Nanobody design against a glutaredoxin family protein

The target is a glutaredoxin family protein from Pseudomonadota.

Target sequence: MTTQLTVYTRRGCHLCNEMVQALERLRPELGFQLQDVDIDSDSELRSRYDTRVPVLAAGEVEICYYFLEEARLRAHLGASG

Starting nanobody, numbered sequentially along the chain: QVQLQESGGGLVQPGGSLRLSCAASGRTSEDALYSWFRQAPGKEREFVAVANFLYGRTFYADSVQGRFTVSRDDAKNTVYLQMNSLKPEDTAVYYCAIDPLEENELGQRYWGQGTQVTVSA

Modelled complex:
């Protein structure tokens, strides 16, 4: 089974681009799938994340935001069962 | 619980400098994000900068890169925003925020009340 991760982003957000790029560098090793979701496409997402992008999540679980926390990501992927 | 109070705002001429302070009281996490936002009249709150001082990571909005610097005084539990080469478009109320990163506090953000910065000839 391949874990699906979501990164919530915003257009013009350079910090968002940095997190996505870091995740793509980790994908060959860690094997997850990544979905990039623009928070401005949905009013609920905008309300929830407006001052907090980027956010890395797995379903309802927020793994980290602003900066990629590699250790937290690895712990989440290792705990999948 | 953490309470934040910004200070150091004021009126300054274009090209001038100000240093904002964000004093934290109450218990703060060793691993936390400190950020600055600003809100000009009639606009939405805008990201300015974020730092994790434990790991030495910082990031700045393009509009302030090279002019603003975030730092911390550990002895005073205070975070600073040094603003140089100020421009009229930097006029706003500046807010600091802290996001504890300990597991039992994830997603809990605390905001300050804001301090006014006005850049005008």
């Amino acid at each position: 089974m391949t874990t699906q991760l979501t990164v919530y982003t915003r257009r013009g957000c350079h910090l968002c681009n940095e997190m996505v790029q870091a995740l793509e560098r980790l994908r060959p090793e860690l094997g997850f799938q990544l979905q990039d979701v623009d928070i401005d496409s949905d009013s609920e997402l905008r309300s929830r994340y407006d001052t907090r992008v980027p956010v890395l999540a797995a379903g309802e679980v927020e793994i980290c935001y602003y900066f990629l926390e590699e250790a937290r990501l690895r712990a989440h992927l290792g705990a999948s069962g | 619980q953490v309470q934040l109070q910004e200070s150091g705002g004021g009126l300054v001429q274009p090209g001038g400098s100000l240093r904002l302070s964000c004093a934290a009281s109450g218990r703060t996490s060793e691993d936390a994000l400190y950020s600055w936002f600003r809100q000009a009249p009639g606009k939405e709150r805008e990201f300015v900068a974020v730092a994790n001082f434990l790991y030495g990571r910082t990031f700045y909005a393009d509009s302030v890169q090279g002019r603003f610097t975030v730092s911390r005084d550990d002895a005073k539990n205070t975070v600073y925003l040094q603003m140089n080469s100020l421009k009229p478009e930097d006029t706003a109320v500046y807010y600091c925020a802290i996001d504890p990163l300990e597991e039992n506090e994830l997603g809990q953000r605390y905001w300050g009340q804001g301090t006014q910065v006005t850049v005008s000839a």

All structures and binding effects here are predicted by computation, and none has been measured.

1. Is E103T predicted to bind better than the starting nanobody, our baseline? No, it is predicted to be comparable. The binder's E103, in CDR3, has no lasting contact with the target, and threonine only grazes target R72. This position seems to lie at the fringe of the interface, and the baseline stays.

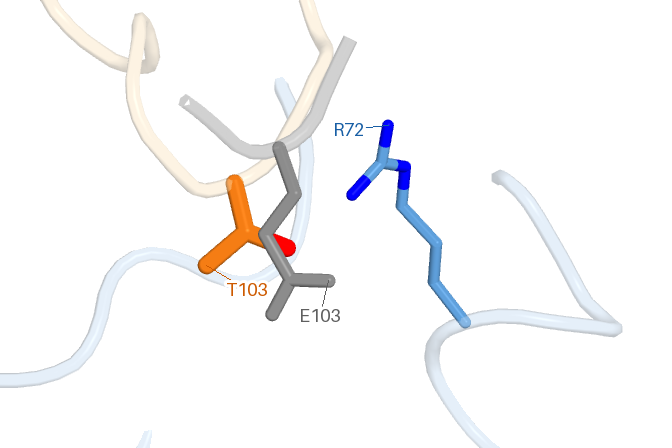
E103T near target R72, with the old side chain gray, the new one orange and target residues blue. These views use one predicted model apiece and draw its polar contacts as dashes; the text follows the consensus of the predictions, so the two can differ.

2. Is the R57K mutant a weaker or stronger partner for the target? Neither, by the prediction. In CDR2, R57 lies against target F67 and hydrogen-bonds to the backbone of target L68. Lysine gives up that bond but keeps the ring contact, so a long, positive side chain may be enough. The baseline is unchanged.

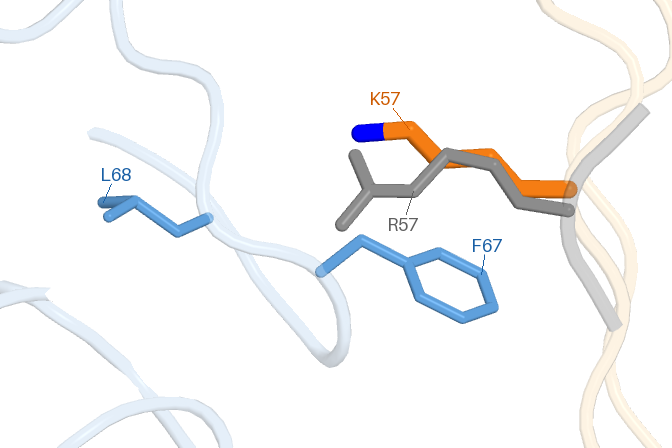
R57K with target F67 and L68.

3. Is V50A favourable or unfavourable for binding? Unfavourable, as modelled. The binder's V50, in CDR2, nestles against target Y66 and F67. The alanine mutant cannot be placed reliably on the target, so its contacts are unknown. Trimming the valine plausibly leaves a gap beside those rings, and we keep V50.

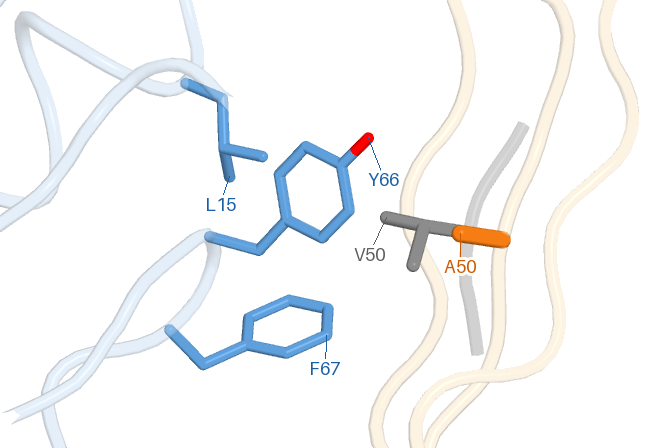
V50A, laid onto the earlier design's pose, with target L15, Y66 and F67.

4. Is R57G predicted to be the better binder? No, it is predicted to be worse, and its placement is uncertain. Glycine has no side chain to cover target F67 or reach the backbone of target L68, and it may also loosen CDR2. Since lysine was tolerated without the hydrogen bond, that bond alone is an unlikely explanation. R57 stays.

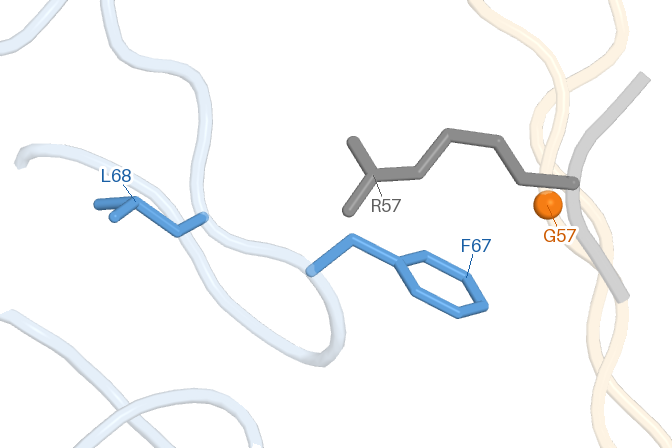
R57G with target F67 and L68.

5. Does L33M make a weaker or stronger partner? Stronger, the prediction suggests. In CDR1, leucine and methionine both rest against target Y65, Y66 and F67. Elsewhere, binder R109 gains contact with target R52, while binder D62 no longer leans on target H14. Flexible, unbranched methionine may fit the aromatic patch more closely, though its partners are the same. L33M joins the baseline.

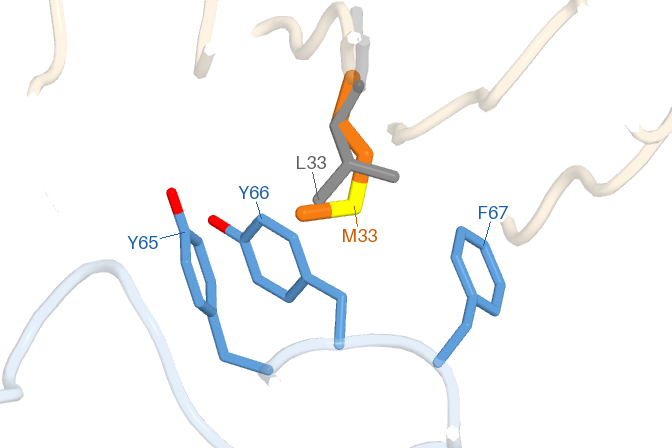
L33M with target Y65, Y66 and F67.

6. Should we count R109Q as favourable or unfavourable? Strongly favourable, as computed. In CDR3, R109 hydrogen-bonds to target T51 and Y66 while lying against target R52. Glutamine loses the bond to the T51 backbone but keeps the rest. The likely benefit is that a neutral amide supplies hydrogen bonds without pressing a positive charge against the target's arginine. The baseline now carries L33M+R109Q.

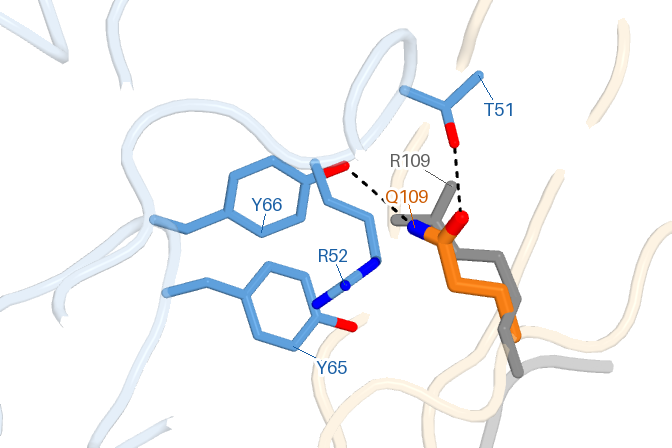
R109Q with target T51, R52, Y65 and Y66.

7. Is F59L predicted to improve on this baseline? No, it is predicted to be far worse. The ring of F59, in CDR2, spans target H14, L15, E18 and F67. Leucine reaches only L15 and F67, although binder F47 now also meets L15. Lost coverage of the target's helix may contribute, but one substitution cannot show that a ring is required. F59 is retained.

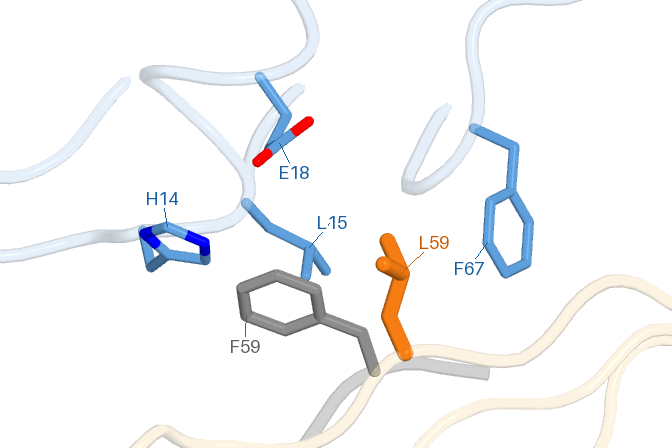
F59L with target H14, L15, E18 and F67.

8. Is the M33R mutant a weaker or stronger partner? Much weaker, according to the prediction. Arginine still meets target Y65 and Y66 and forms a salt bridge with target E69, but it loses target F67. Meanwhile, binder R57 loses the bridge it makes to E69 in the baseline, and binder D31 comes near that like charge. The aromatic patch seems to prefer an uncharged partner, and M33 stays.

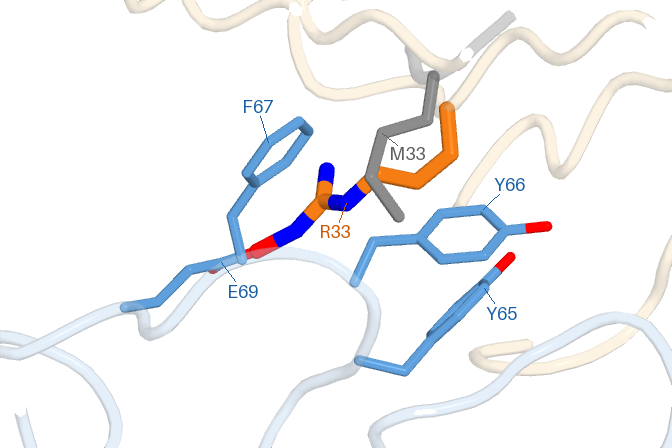
M33R with target Y65, Y66, F67 and E69.

9. Is A51V favourable or unfavourable for binding? Neither; it looks neutral in the model. The binder's A51, in CDR2, only brushes target F67, and valine makes no persistent contact. The extra bulk apparently finds nothing on the target to fill, so the mutation is not carried forward.

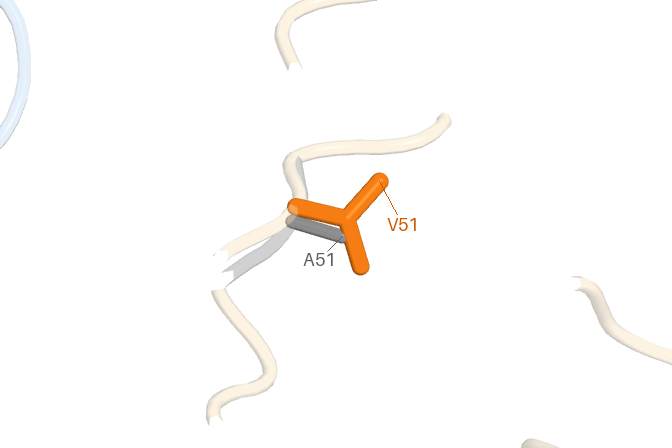
A51V, with no target residue close enough to be drawn.

10. Is R57S predicted to bind better than the baseline? No, it is predicted to be far worse. Serine still touches target F67, but the salt bridge to target E69 disappears. A new hydrogen bond from the backbone of binder L101 to target R72 does not compensate. Together with lysine and glycine, this suggests that position 57 needs length and positive charge. Arginine remains.

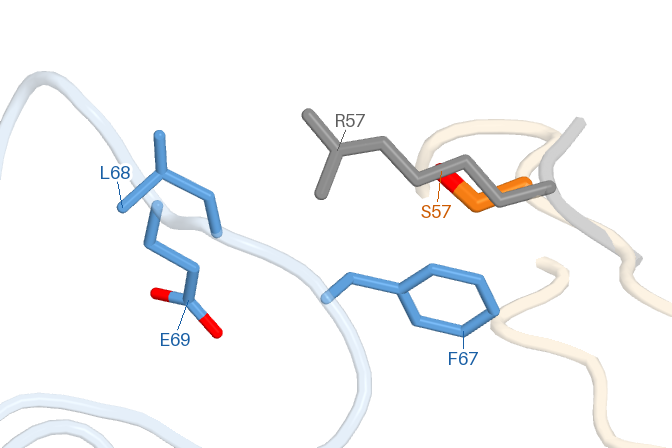
R57S with target F67, L68 and E69.

11. Does Y55R+Q109R give a weaker or stronger partner? Weaker, it appears from the model. In CDR2, Y55 has no stable contact, whereas R55 bridges to target E69 as binder R57 loses its own bridge there. R109 regains its bond to the target's T51 backbone. Its returning charge is a likely culprit, given mutant 6, but the paired changes leave room for doubt. Neither is kept.

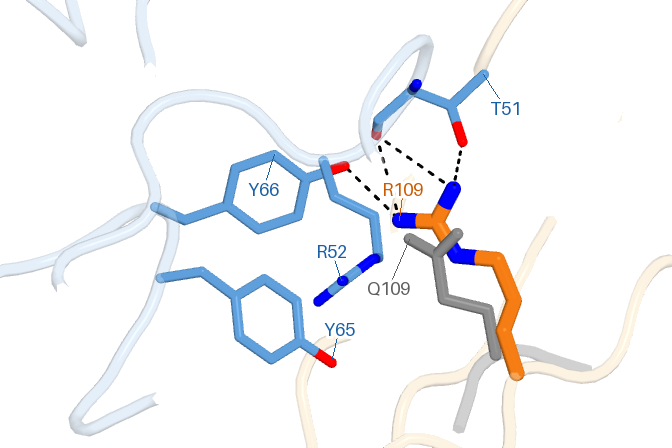
Q109R with target T51, R52, Y65 and Y66.

12. Would F59S+G107A be favourable or unfavourable? Neither; the pair is predicted to be neutral. Serine retains only target L15 from the surface that F59 covers. In CDR3, G107 skims target R52, E62 and Y65, while alanine settles against R52 and Y65. That gain might offset a loss at 59, but the contacts do not explain why this pair fares so much better than F59L. The baseline holds.

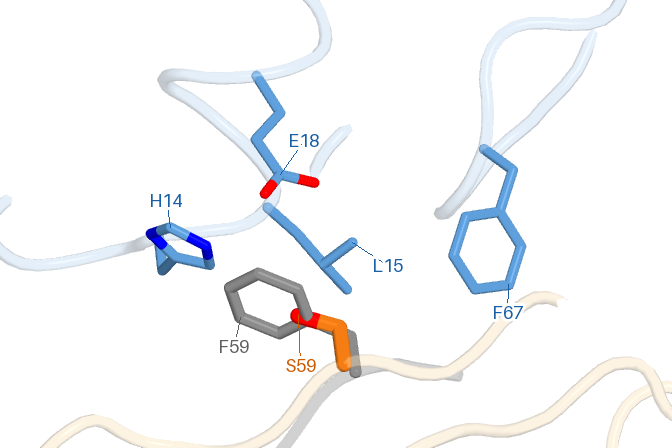
F59S with target H14, L15, E18 and F67.

13. Is D99L+Q109A predicted to be the better binder? No, it is predicted to be far worse, with no dependable placement on the target. In the baseline's CDR3, D99 touches and hydrogen-bonds to target Y65, while Q109 bonds to target T51 and Y66. Neither replacement side chain can form such bonds. That probably matters, although we cannot divide the blame, and both mutations are dropped.

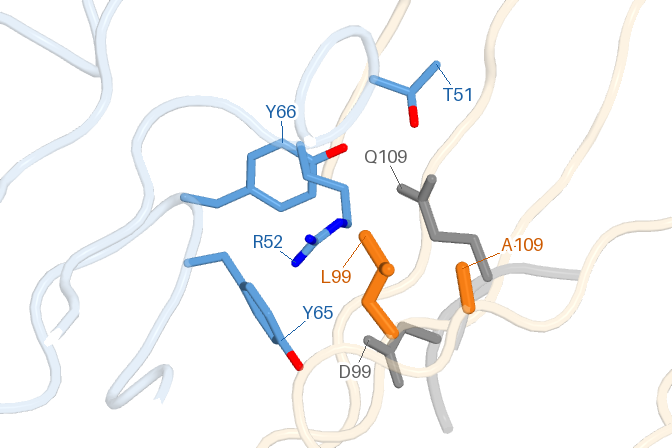
D99L+Q109A with target T51, R52, Y65 and Y66.

14. Is the F59Y+L106M mutant a weaker or stronger partner? Apparently neither, as modelled. Tyrosine keeps target H14, L15 and F67, loses target E18 and adds a hydrogen bond to the L15 backbone. In CDR3, methionine lies along target E62, I63, C64 and Y65, just as leucine does. These conservative changes seem to preserve the fit, and the baseline stays.

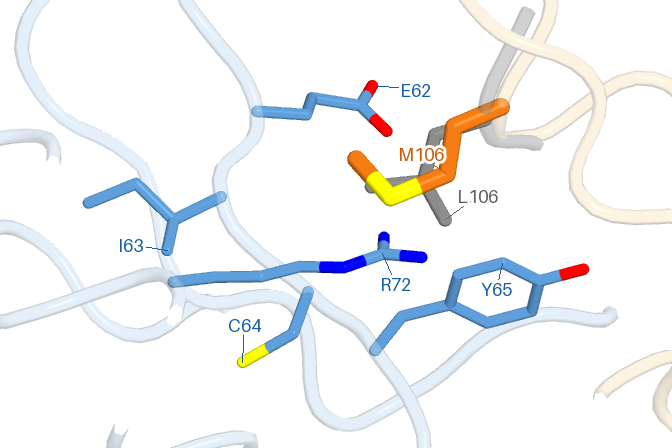
L106M with target E62, I63, C64, Y65 and R72.

15. Is G107Y+Q109L favourable or unfavourable for binding? Unfavourable, by the prediction. Where glycine makes only glancing contact, tyrosine lies against target E62, I63 and Y65 and hydrogen-bonds to the I63 backbone and target R72. Leucine at 109 touches target T51 and R52 but loses glutamine's bonds to T51 and Y66. That loss may outweigh the new contacts, or the tyrosine may crowd the loop. We keep neither.

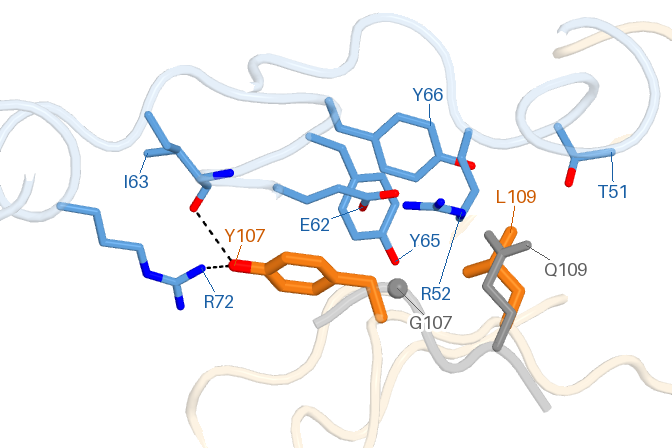
G107Y+Q109L with target T51, R52, E62, I63, Y65, Y66 and R72.

16. Is M33D predicted to bind better? No, it is predicted to be far worse. Of the target's aromatic patch, aspartate reaches only Y66, and both it and binder D31 sit near the negative target E69. Binder D99 trades its bond to target Y65 for a salt bridge with target R52, and binder Q109 loses its bond to Y66. Either charge seems unwelcome at 33, so methionine stays.

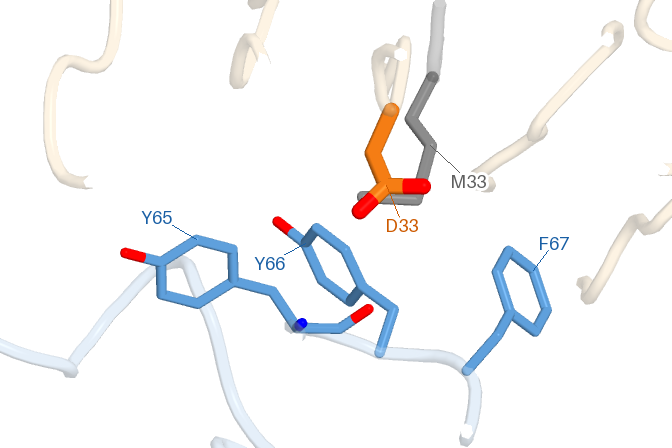
M33D with target Y65, Y66 and F67.

17. Does M33Y+E103G make a weaker or stronger partner? Stronger, the model indicates. Tyrosine keeps methionine's contacts with target Y65, Y66 and F67 and adds a hydrogen bond to the Y65 backbone. Position 103 has no lasting contact before or after. A ring among rings is an appealing explanation, but glycine could also help by changing CDR3's flexibility or charge. Both mutations enter the baseline.

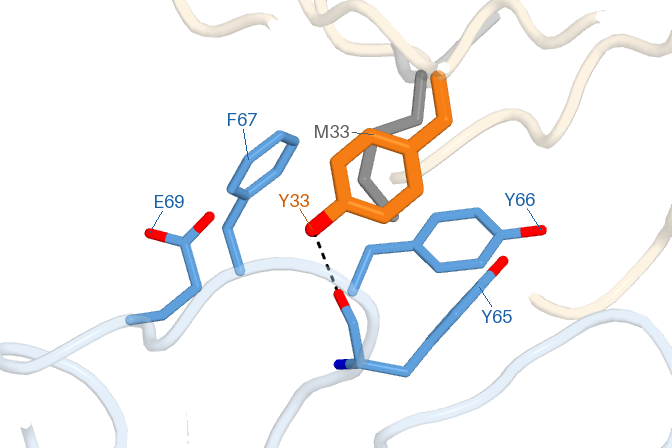
M33Y with target Y65, Y66, F67 and E69.

18. Should we expect E105R to be favourable or unfavourable? Unfavourable, as computed. In CDR3, E105 makes no regular contact, while arginine brings a positive charge near target R48. Binder D99 also shifts from target Y65 to target R52 and Y66, and binder R57 loses its bond to the target's L68 backbone. Repulsion may be disturbing the wider interface, so E105 stays.

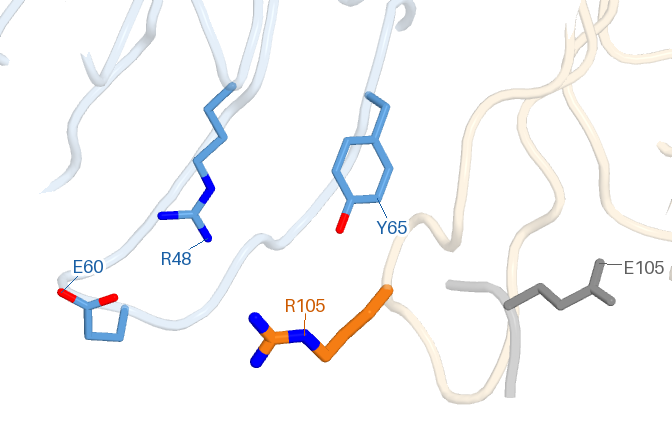
E105R, with the old binder laid onto the new pose, near target R48, E60 and Y65.

19. Is D99H predicted to be the better binder? No, it is predicted to be far worse. Histidine touches target Y65 and Y66 but lacks aspartate's hydrogen bond to Y65, and a new bond from binder Y33 to target E69 does not make up for it. This site seems to suit a compact, negative hydrogen-bond acceptor, a reading that also fits mutant 13. D99 is retained.

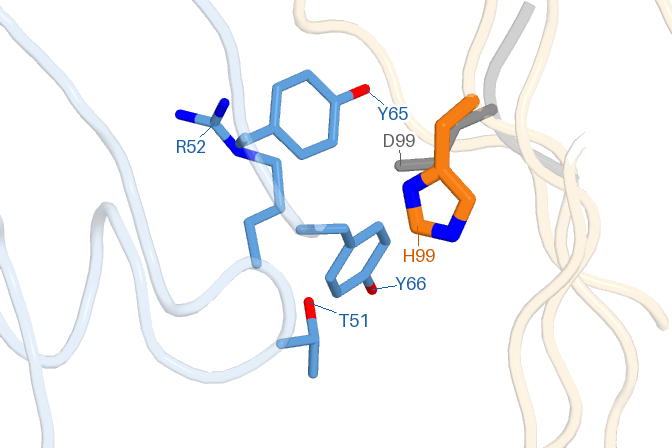
D99H with target T51, R52, Y65 and Y66.

The best design overall is mutant 17, which differs from the start by L33Y+E103G+R109Q. It is predicted to bind far better than the starting nanobody, with moderate confidence in the modelled interface.

Final sequence: QVQLQESGGGLVQPGGSLRLSCAASGRTSEDAYYSWFRQAPGKEREFVAVANFLYGRTFYADSVQGRFTVSRDDAKNTVYLQMNSLKPEDTAVYYCAIDPLEGNELGQQYWGQGTQVTVSA

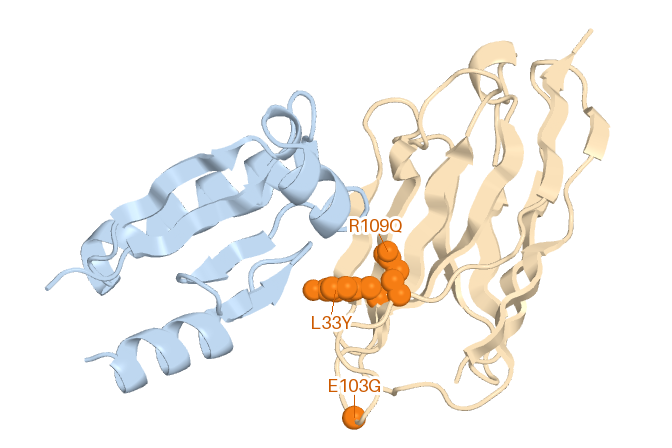
The final complex, with the target pale blue, the binder pale orange and side chains that differ from the start as orange spheres.

What does this target want from a binder? The predictions favor covering its Y65, Y66 and F67 with a large, uncharged residue at binder position 33, methionine or tyrosine, supported by valine at 50. They favor a long, positive side chain at 57, by target F67 and E69, and aspartate at 99, bonded to target Y65. At 109 they favor neutral, polar glutamine, whose bond to target T51 persists in the final design. Phenylalanine or tyrosine at 59 covers target H14 and L15, although the serine mutant leaves the need for a ring unsettled. The binder's framework F37 and W111 against target T51, E44 paired with target R46, and D62 bonded to target H14 complete the site but were never varied.

The predictions argue against charge at 33, small residues at 50 or 57, leucine at 59, histidine at 99, and arginine at 105 or 109, near the target's own arginines. A new salt bridge to target E69 brings no predicted benefit in the mutants where binder R57 loses its own.